Q: The target is an archaeal riboflavin kinase: MMVRIRGKVFSGKGEGKHYLKKSEYREFFSELLGGSVYPGTLNLRLAQKWGELKNWSSYKPKSYGKIFYKLGKLHQRDLSIPIVLVRPVLTDYEEKIIEVVARQHLKKELNLHDGDVVTIE

The starting minibinder is: NDKKLLSRMLSEEEYKSMSPEELEFVRRFAKEYFKNGKPPDDDFYKGVDPKILENFFKNVLGEPPPKQ

Computed backbone of the complex, before any changes:
């Protein structure tokens, strides 16, 4: 059963665990998405706790921390964009927050602003 | 079930490499972690064998362990 969940866009406040600066993570996500990823994340506050979503996988690069991830899609208007949902294991983000990795710069491509609602699947 | 819970935190290789004592710690950690959606607070780690903490945090999570 496909689960569709609403997420509200927000901007982080200098809490940069910017793992996409690290080539190990970036190459991993690029392989998952079939092409070079945009070197940034979209932050979403979900309608429910991240752990209530099912079928997370984990990835541990050699030099950096373990993350949970899952493939999905982000829907906005009539667009459907492949994404990776990411939850680093030791993040101090609140439990409804996830990060999104995509090939596109999602905020720019979708003209998103803080407070905007998207749907993930 | 403990195997299902542990598989959410550990790879198969990691699981097979652990002693029963390590797996019991990881089970406790995973239960608390997924109940709250975040790591346990520092009090959780008091009294845990430092070698178990070092191995789990360094080799499984990729981070230094919290101070006891």
């Amino acid at each position: 059963m496909m689960v569709r969940i609403r997420g509200k866009v927000f901007s982080g406040k200098g809490e940069g665990k910017h793992y996409l600066k690290k080539s190990e993570y970036r190459e991993f996500f690029s392989e998952l998405l079939g092409g070079s990823v945009y070197p940034g994340t979209l932050n979403l506050r979900l309608a429910q706790k991240w752990g209530e979503l099912k079928n997370w996988s984990s990835y541990k690069p050699k030099s950096y921390g373990k993350i949970f991830y899952k493939l999905g899609k982000l829907h906005q208007r009539d667009l459907s964009i492949p994404i990776v949902l990411v939850r680093p294991v030791l993040t101090d983000y609140e439990e409804k927050i996830i990060e999104v990795v995509a090939r596109q710069h999602l905020k720019k491509e979708l003209n998103l602003h803080d407070g905007d609602v998207v749907t993930i699947e | 079930n403990d195997k299902k819970l542990l598989s959410r935190m550990l790879s198969e290789e990691e699981y097979k490499s652990m002693s029963p004592e390590e797996l019991e710690f990881v089970r406790r950690f995973a239960k608390e972690y997924f109940k709250n959606g975040k790591p346990p607070d520092d009090d959780f780690y008091k009294g845990v064998d430092p070698k178990i903490l070092e191995n789990f945090f360094k080799n499984v999570l990729g981070e230094p362990p919290p101070k006891q």

A: All structures and binding effects here are computed, not measured, and may be mistaken.

Q: The first step changes the binder's phenylalanine 34 to tyrosine, in helix 3, where it rests against the target's Trp50 and Phe68. What happens?

A: Predicted affinity is lower, and the variant has no reliable placement on the target. The added hydroxyl may be hard to accommodate between nonpolar rings. The starting design remains the incumbent, the best so far.

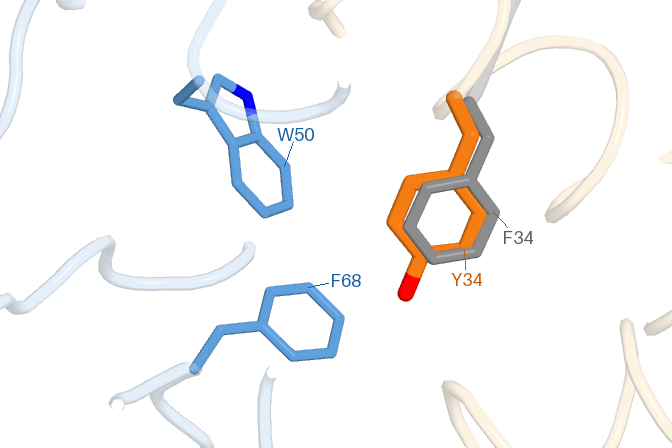
Phenylalanine 34 to tyrosine, overlaid on the earlier pose near Trp50 and Phe68, with the old side chain gray, the new one orange and target residues blue. Dashes in these pictures mark polar contacts in a single prediction; the text counts only contacts that most of the models share.

Q: Binder Leu61, in helix 4, touches the target's Val89 and Leu90 and hydrogen-bonds to its Lys66, backbone to backbone. What about leucine 61 to arginine?

A: This is predicted to impair binding severely, and the complex becomes uncertain. Arginine probably brings an unwelcome charge to a greasy patch beside a lysine. Leucine stays.

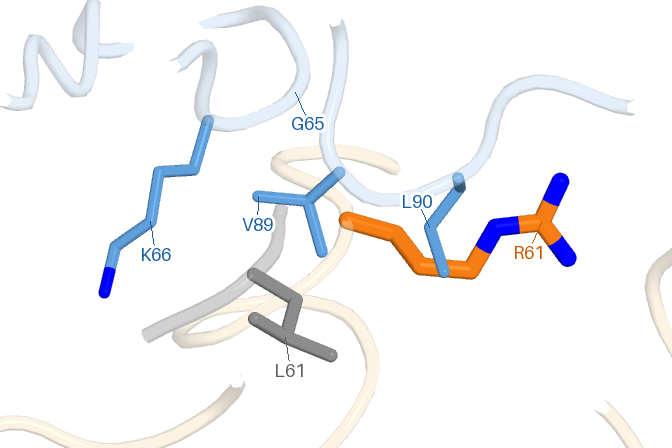
Leucine 61 to arginine, with target Gly65, Lys66, Val89 and Leu90.

Q: And leucine 61 to tyrosine, at that same contact with Val89 and Leu90?

A: It is inferior to the incumbent by the score, with no trustworthy pose. A broad, flat ring may fit less well than a compact, branched side chain.

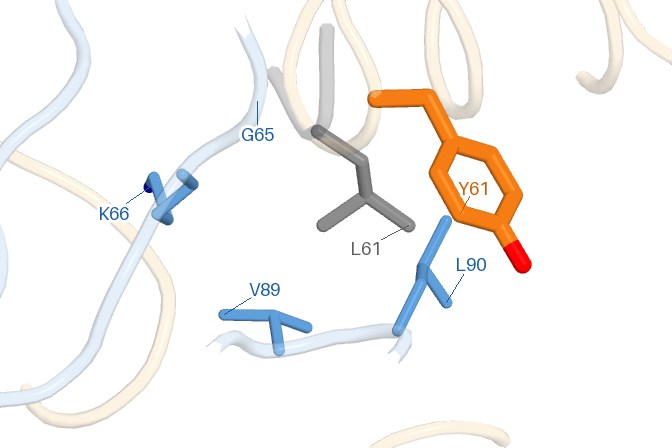
Leucine 61 to tyrosine, overlaid on the earlier pose by target Gly65, Lys66, Val89 and Leu90.

Q: How does leucine 61 to tryptophan fare there?

A: It is expected to reduce affinity, and the binder's position is again unclear. All three replacements are larger than leucine, suggesting limited room, so Leu61 is retained.

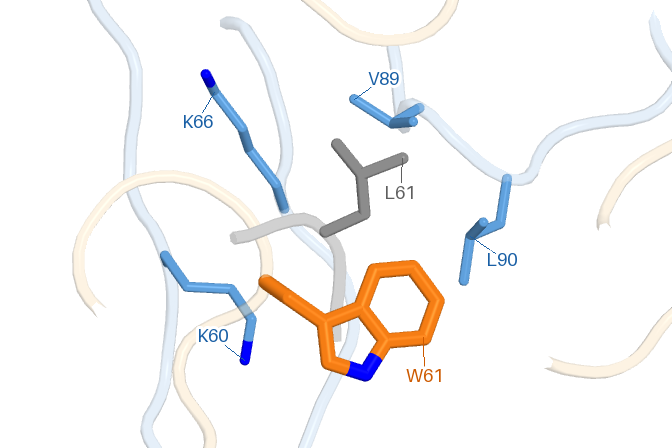
Leucine 61 to tryptophan, with target Lys60, Lys66, Val89 and Leu90.

Q: In binder helix 1, Met9 leans on the target's Phe68 while its backbone hydrogen-bonds to Lys66. What does methionine 9 to leucine do?

A: It is predicted to improve binding and becomes the incumbent. Leu9 keeps both interactions, so the contacts alone don't explain the gain. A less flexible hydrophobic side chain may settle against the ring more readily.

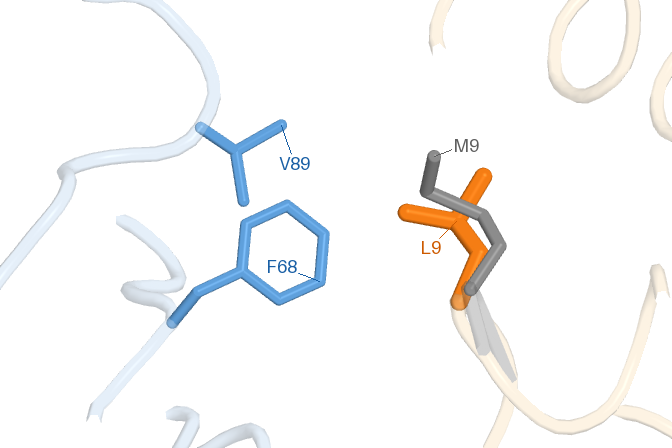
Methionine 9 to leucine, with target Phe68 and Val89.

Q: Binder Phe34 now rests mainly on the target's Phe68. What comes of phenylalanine 34 to glutamate?

A: Predicted affinity is far lower, and no dependable complex emerges. Swapping a ring for a carboxylate likely sacrifices hydrophobic contact and puts a charge where it is poorly solvated. The incumbent stands.

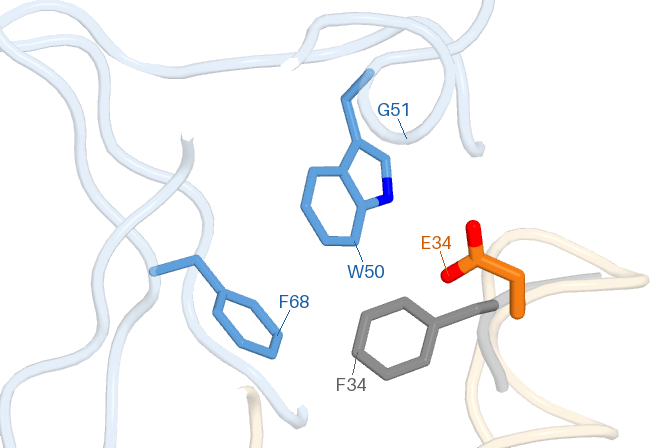
Phenylalanine 34 to glutamate, overlaid on the earlier pose by target Trp50, Gly51 and Phe68.

Q: Next are serine 11 to glutamine and glycine 62 to tyrosine, both in binder loops. Ser11 grazes the target's Lys66, and Gly62 brushes Lys60, Tyr64 and Gly65. How does the pair do?

A: It is far inferior by the score and is dropped, with the binding arrangement unresolved. Tyrosine might crowd the target's loop, but this step cannot separate the two mutations.

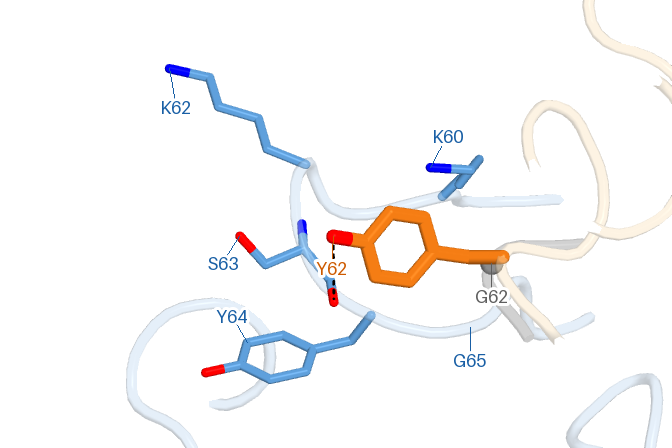
Glycine 62 to tyrosine, with target Lys60, Lys62, Ser63, Tyr64 and Gly65.

Q: What about leucine 9 to arginine, where the binder meets Phe68 and hydrogen-bonds to Lys66?

A: That is expected to reduce affinity sharply, and no convincing pose results. Methionine and leucine both suit this spot, which suggests it wants a nonpolar side chain. Leu9 stays.

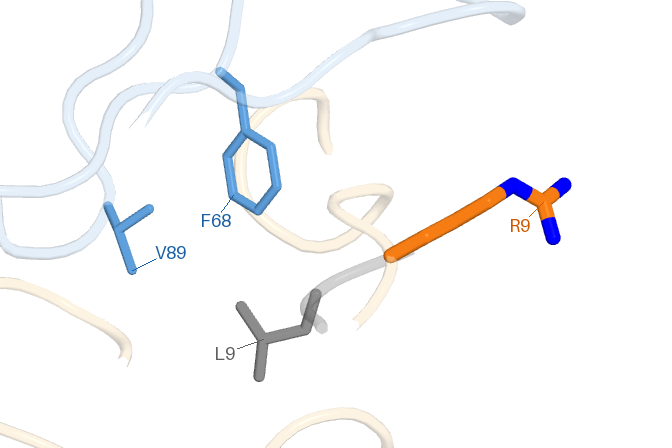
Leucine 9 to arginine, overlaid on the earlier pose by target Phe68 and Val89.

Q: Suppose the only mutation is glycine 62 to methionine, at the binder's light contact with Lys60, Tyr64 and Gly65.

A: Binding is predicted to be badly impaired, with the placement in doubt, so glycine is kept. As with tyrosine, there may be no room for a side chain, or the turn after helix 4 may need backbone angles that glycine adopts most easily.

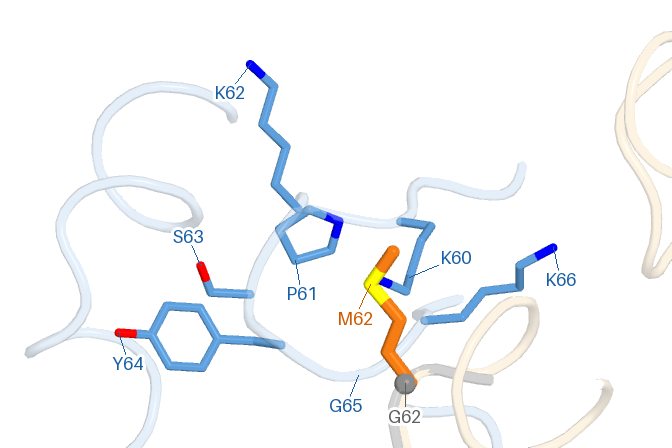
Glycine 62 to methionine, overlaid on the earlier pose by target residues Lys60 through Lys66.

Q: Now take glutamate 14 to glutamine with tyrosine 33 to phenylalanine. Glu14, in binder helix 2, forms a salt bridge with the target's Lys66. Tyr33, in helix 3, touches Trp50, Phe68 and Val89 and hydrogen-bonds to the Val89 backbone.

A: Predicted affinity is essentially unchanged, and the incumbent holds. Gln14 makes no lasting contact, while Phe33 keeps the nonpolar contacts without the hydrogen bond. Neither polar interaction seems essential, although opposing effects could be cancelling.

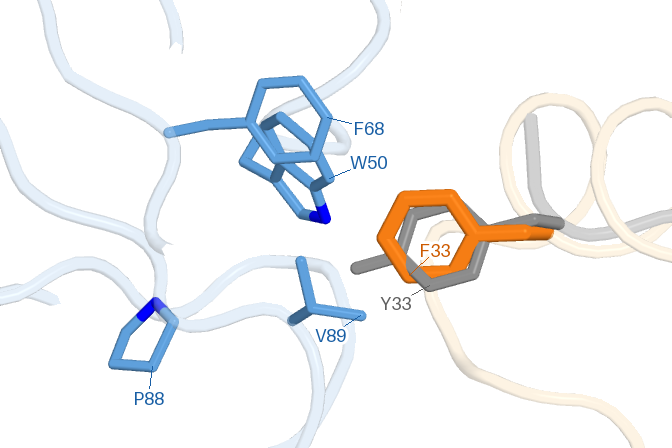
Tyrosine 33 to phenylalanine, with target Trp50, Phe68, Pro88 and Val89.

Q: Val60, in binder helix 4, just skims the target's Lys60 and Lys66. What is the effect of valine 60 to lysine?

A: It is much inferior by the score, and the model cannot place the binder reliably. Repulsion from those target lysines is a plausible cause, as is disturbed packing within the binder. Valine remains.

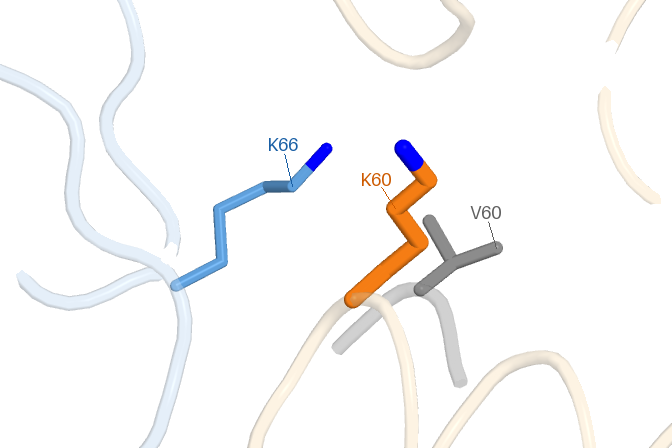
Valine 60 to lysine, overlaid on the earlier pose by target Lys66.

Q: Consider serine 7 to lysine with tyrosine 33 to leucine. Ser7, in binder helix 1, has no regular target partner, and Tyr33 still meets Trp50, Phe68 and Val89.

A: Together they are expected to enhance affinity, and both enter the incumbent. Lys7 also stays clear of the target. Leu33 touches Trp50 and Phe68 but gives up Val89 and its hydrogen bond. Meanwhile, binder Leu61 gains contact with Val89, and the Leu9 backbone hydrogen-bonds to target Ser58. A smaller residue at 33 may let the binder sit closer, but neither mutation can be credited alone.

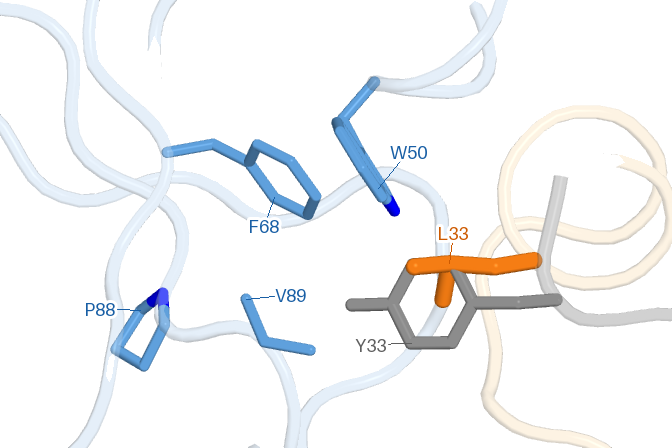
Tyrosine 33 to leucine, with target Trp50, Phe68, Pro88 and Val89.

Q: Ala30, in binder helix 3, makes no consistent contact with the target. What does alanine 30 to valine bring?

A: Predicted affinity is higher, making this the new incumbent. Val30 doesn't engage the target either, but binder Leu9 now presses against Lys66, Phe29 against Val89 and Phe34 against Gly51. The effect is presumably indirect, perhaps through altered packing among the binder's helices.

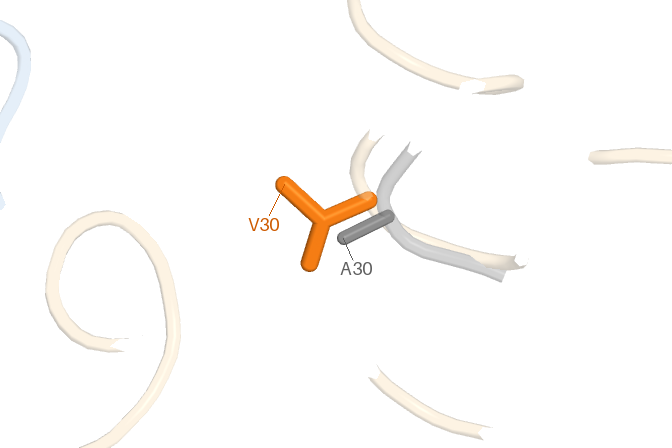
Alanine 30 to valine, with no target residue near enough to draw.

Q: What about arginine 8 to phenylalanine with phenylalanine 29 to tyrosine? Arg8, in binder helix 1, lightly touches the target's Ser57, Ser58 and Phe68, while Phe29, in helix 3, lies against Val89.

A: The pair is predicted to impair binding greatly and is discarded, its pose uncertain. A rigid ring at 8 could obstruct the approach, or a hydroxyl at 29 could disturb nonpolar packing. Either or both may be responsible.

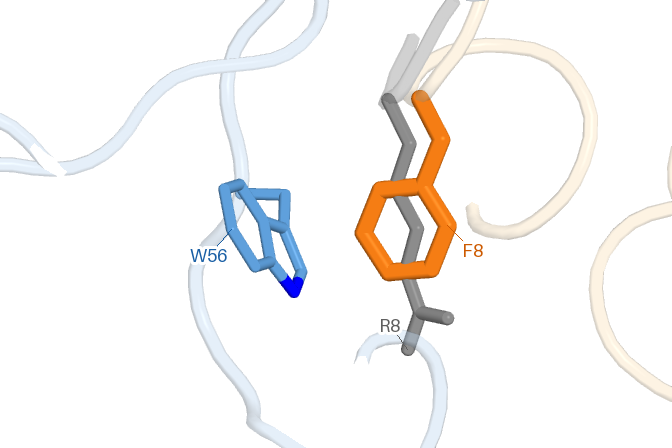
Arginine 8 to phenylalanine, with target Trp56.

Q: And arginine 8 to alanine by itself, at that glancing contact with Ser57, Ser58 and Phe68?

A: This is superior by the score and is carried forward. Ala8 nestles against target Trp56 and hydrogen-bonds through its backbone to Ser58, including to that residue's own backbone. Binder Leu9 loses its side-chain contact with Lys66, and Phe29 leaves Val89. Removing bulk probably lets helix 1 approach the target's strand.

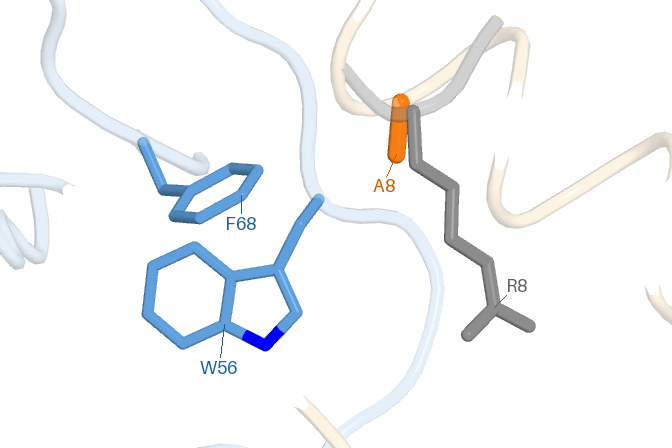
Arginine 8 to alanine, with target Trp56 and Phe68.

Q: Binder Phe34 is now surrounded by the target's Trp50, Gly51, Trp56 and Phe68. How does phenylalanine 34 to isoleucine compare?

A: It is expected to reduce affinity, so the incumbent stays. Ile34 holds no stable contact. Binder Leu5 instead meets Trp50, Trp56 and Phe68, and Ala8 loses its backbone-to-backbone bond with Ser58. Given the tyrosine and glutamate results, this site seems to need both the reach and the nonpolar character of phenylalanine.

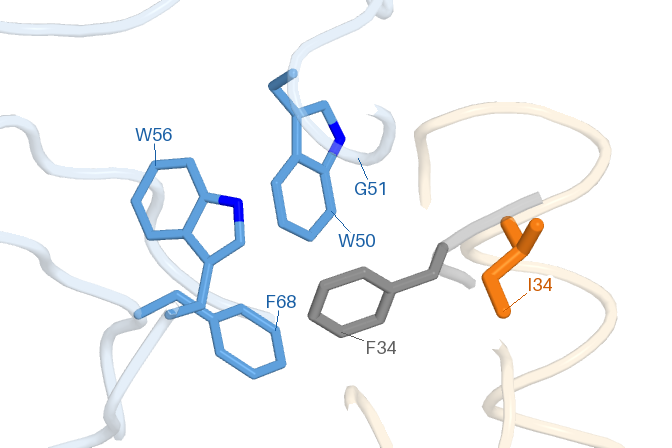
Phenylalanine 34 to isoleucine, with target Trp50, Gly51, Trp56 and Phe68.

Q: Which design comes out best overall?

A: The one combining serine 7 to lysine, arginine 8 to alanine, methionine 9 to leucine, alanine 30 to valine and tyrosine 33 to leucine. Its predicted affinity is far higher than the starting design's, and its interface is modelled with confidence.

Its sequence is: NDKKLLKALLSEEEYKSMSPEELEFVRRFVKELFKNGKPPDDDFYKGVDPKILENFFKNVLGEPPPKQ

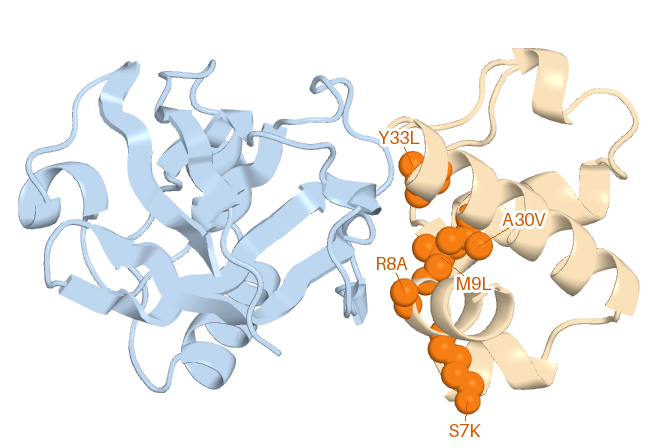
The whole final complex, with the target pale blue, the binder pale orange and side chains that differ from the start as orange spheres.

Q: What does this target want from a binder?

A: The predictions favor well-fitted nonpolar side chains on two patches. The target's aromatic Trp50, Trp56 and Phe68 are served by phenylalanine at binder position 34, leucines at 9 and 33, and a small alanine at 8. Its Val89 and Leu90 loop favors leucine at 61, supported by binder Pro39, Phe57 and Glu63, none of them varied. Valine at 30 appears to help from behind the interface.

Backbone hydrogen bonds frame these patches, from binder Ala8 and Leu9 to Ser58, Leu9 and Leu61 to Lys66, and Gly37 to Trp50 and Arg87. The salt bridge from binder Glu14 to Lys66 persists but may be dispensable.

The predictions argue against positive charge at binder positions 9, 60 and 61, larger aromatic rings at 61, replacing Gly62 with a bulky residue, and trading Phe34 for a polar or smaller side chain.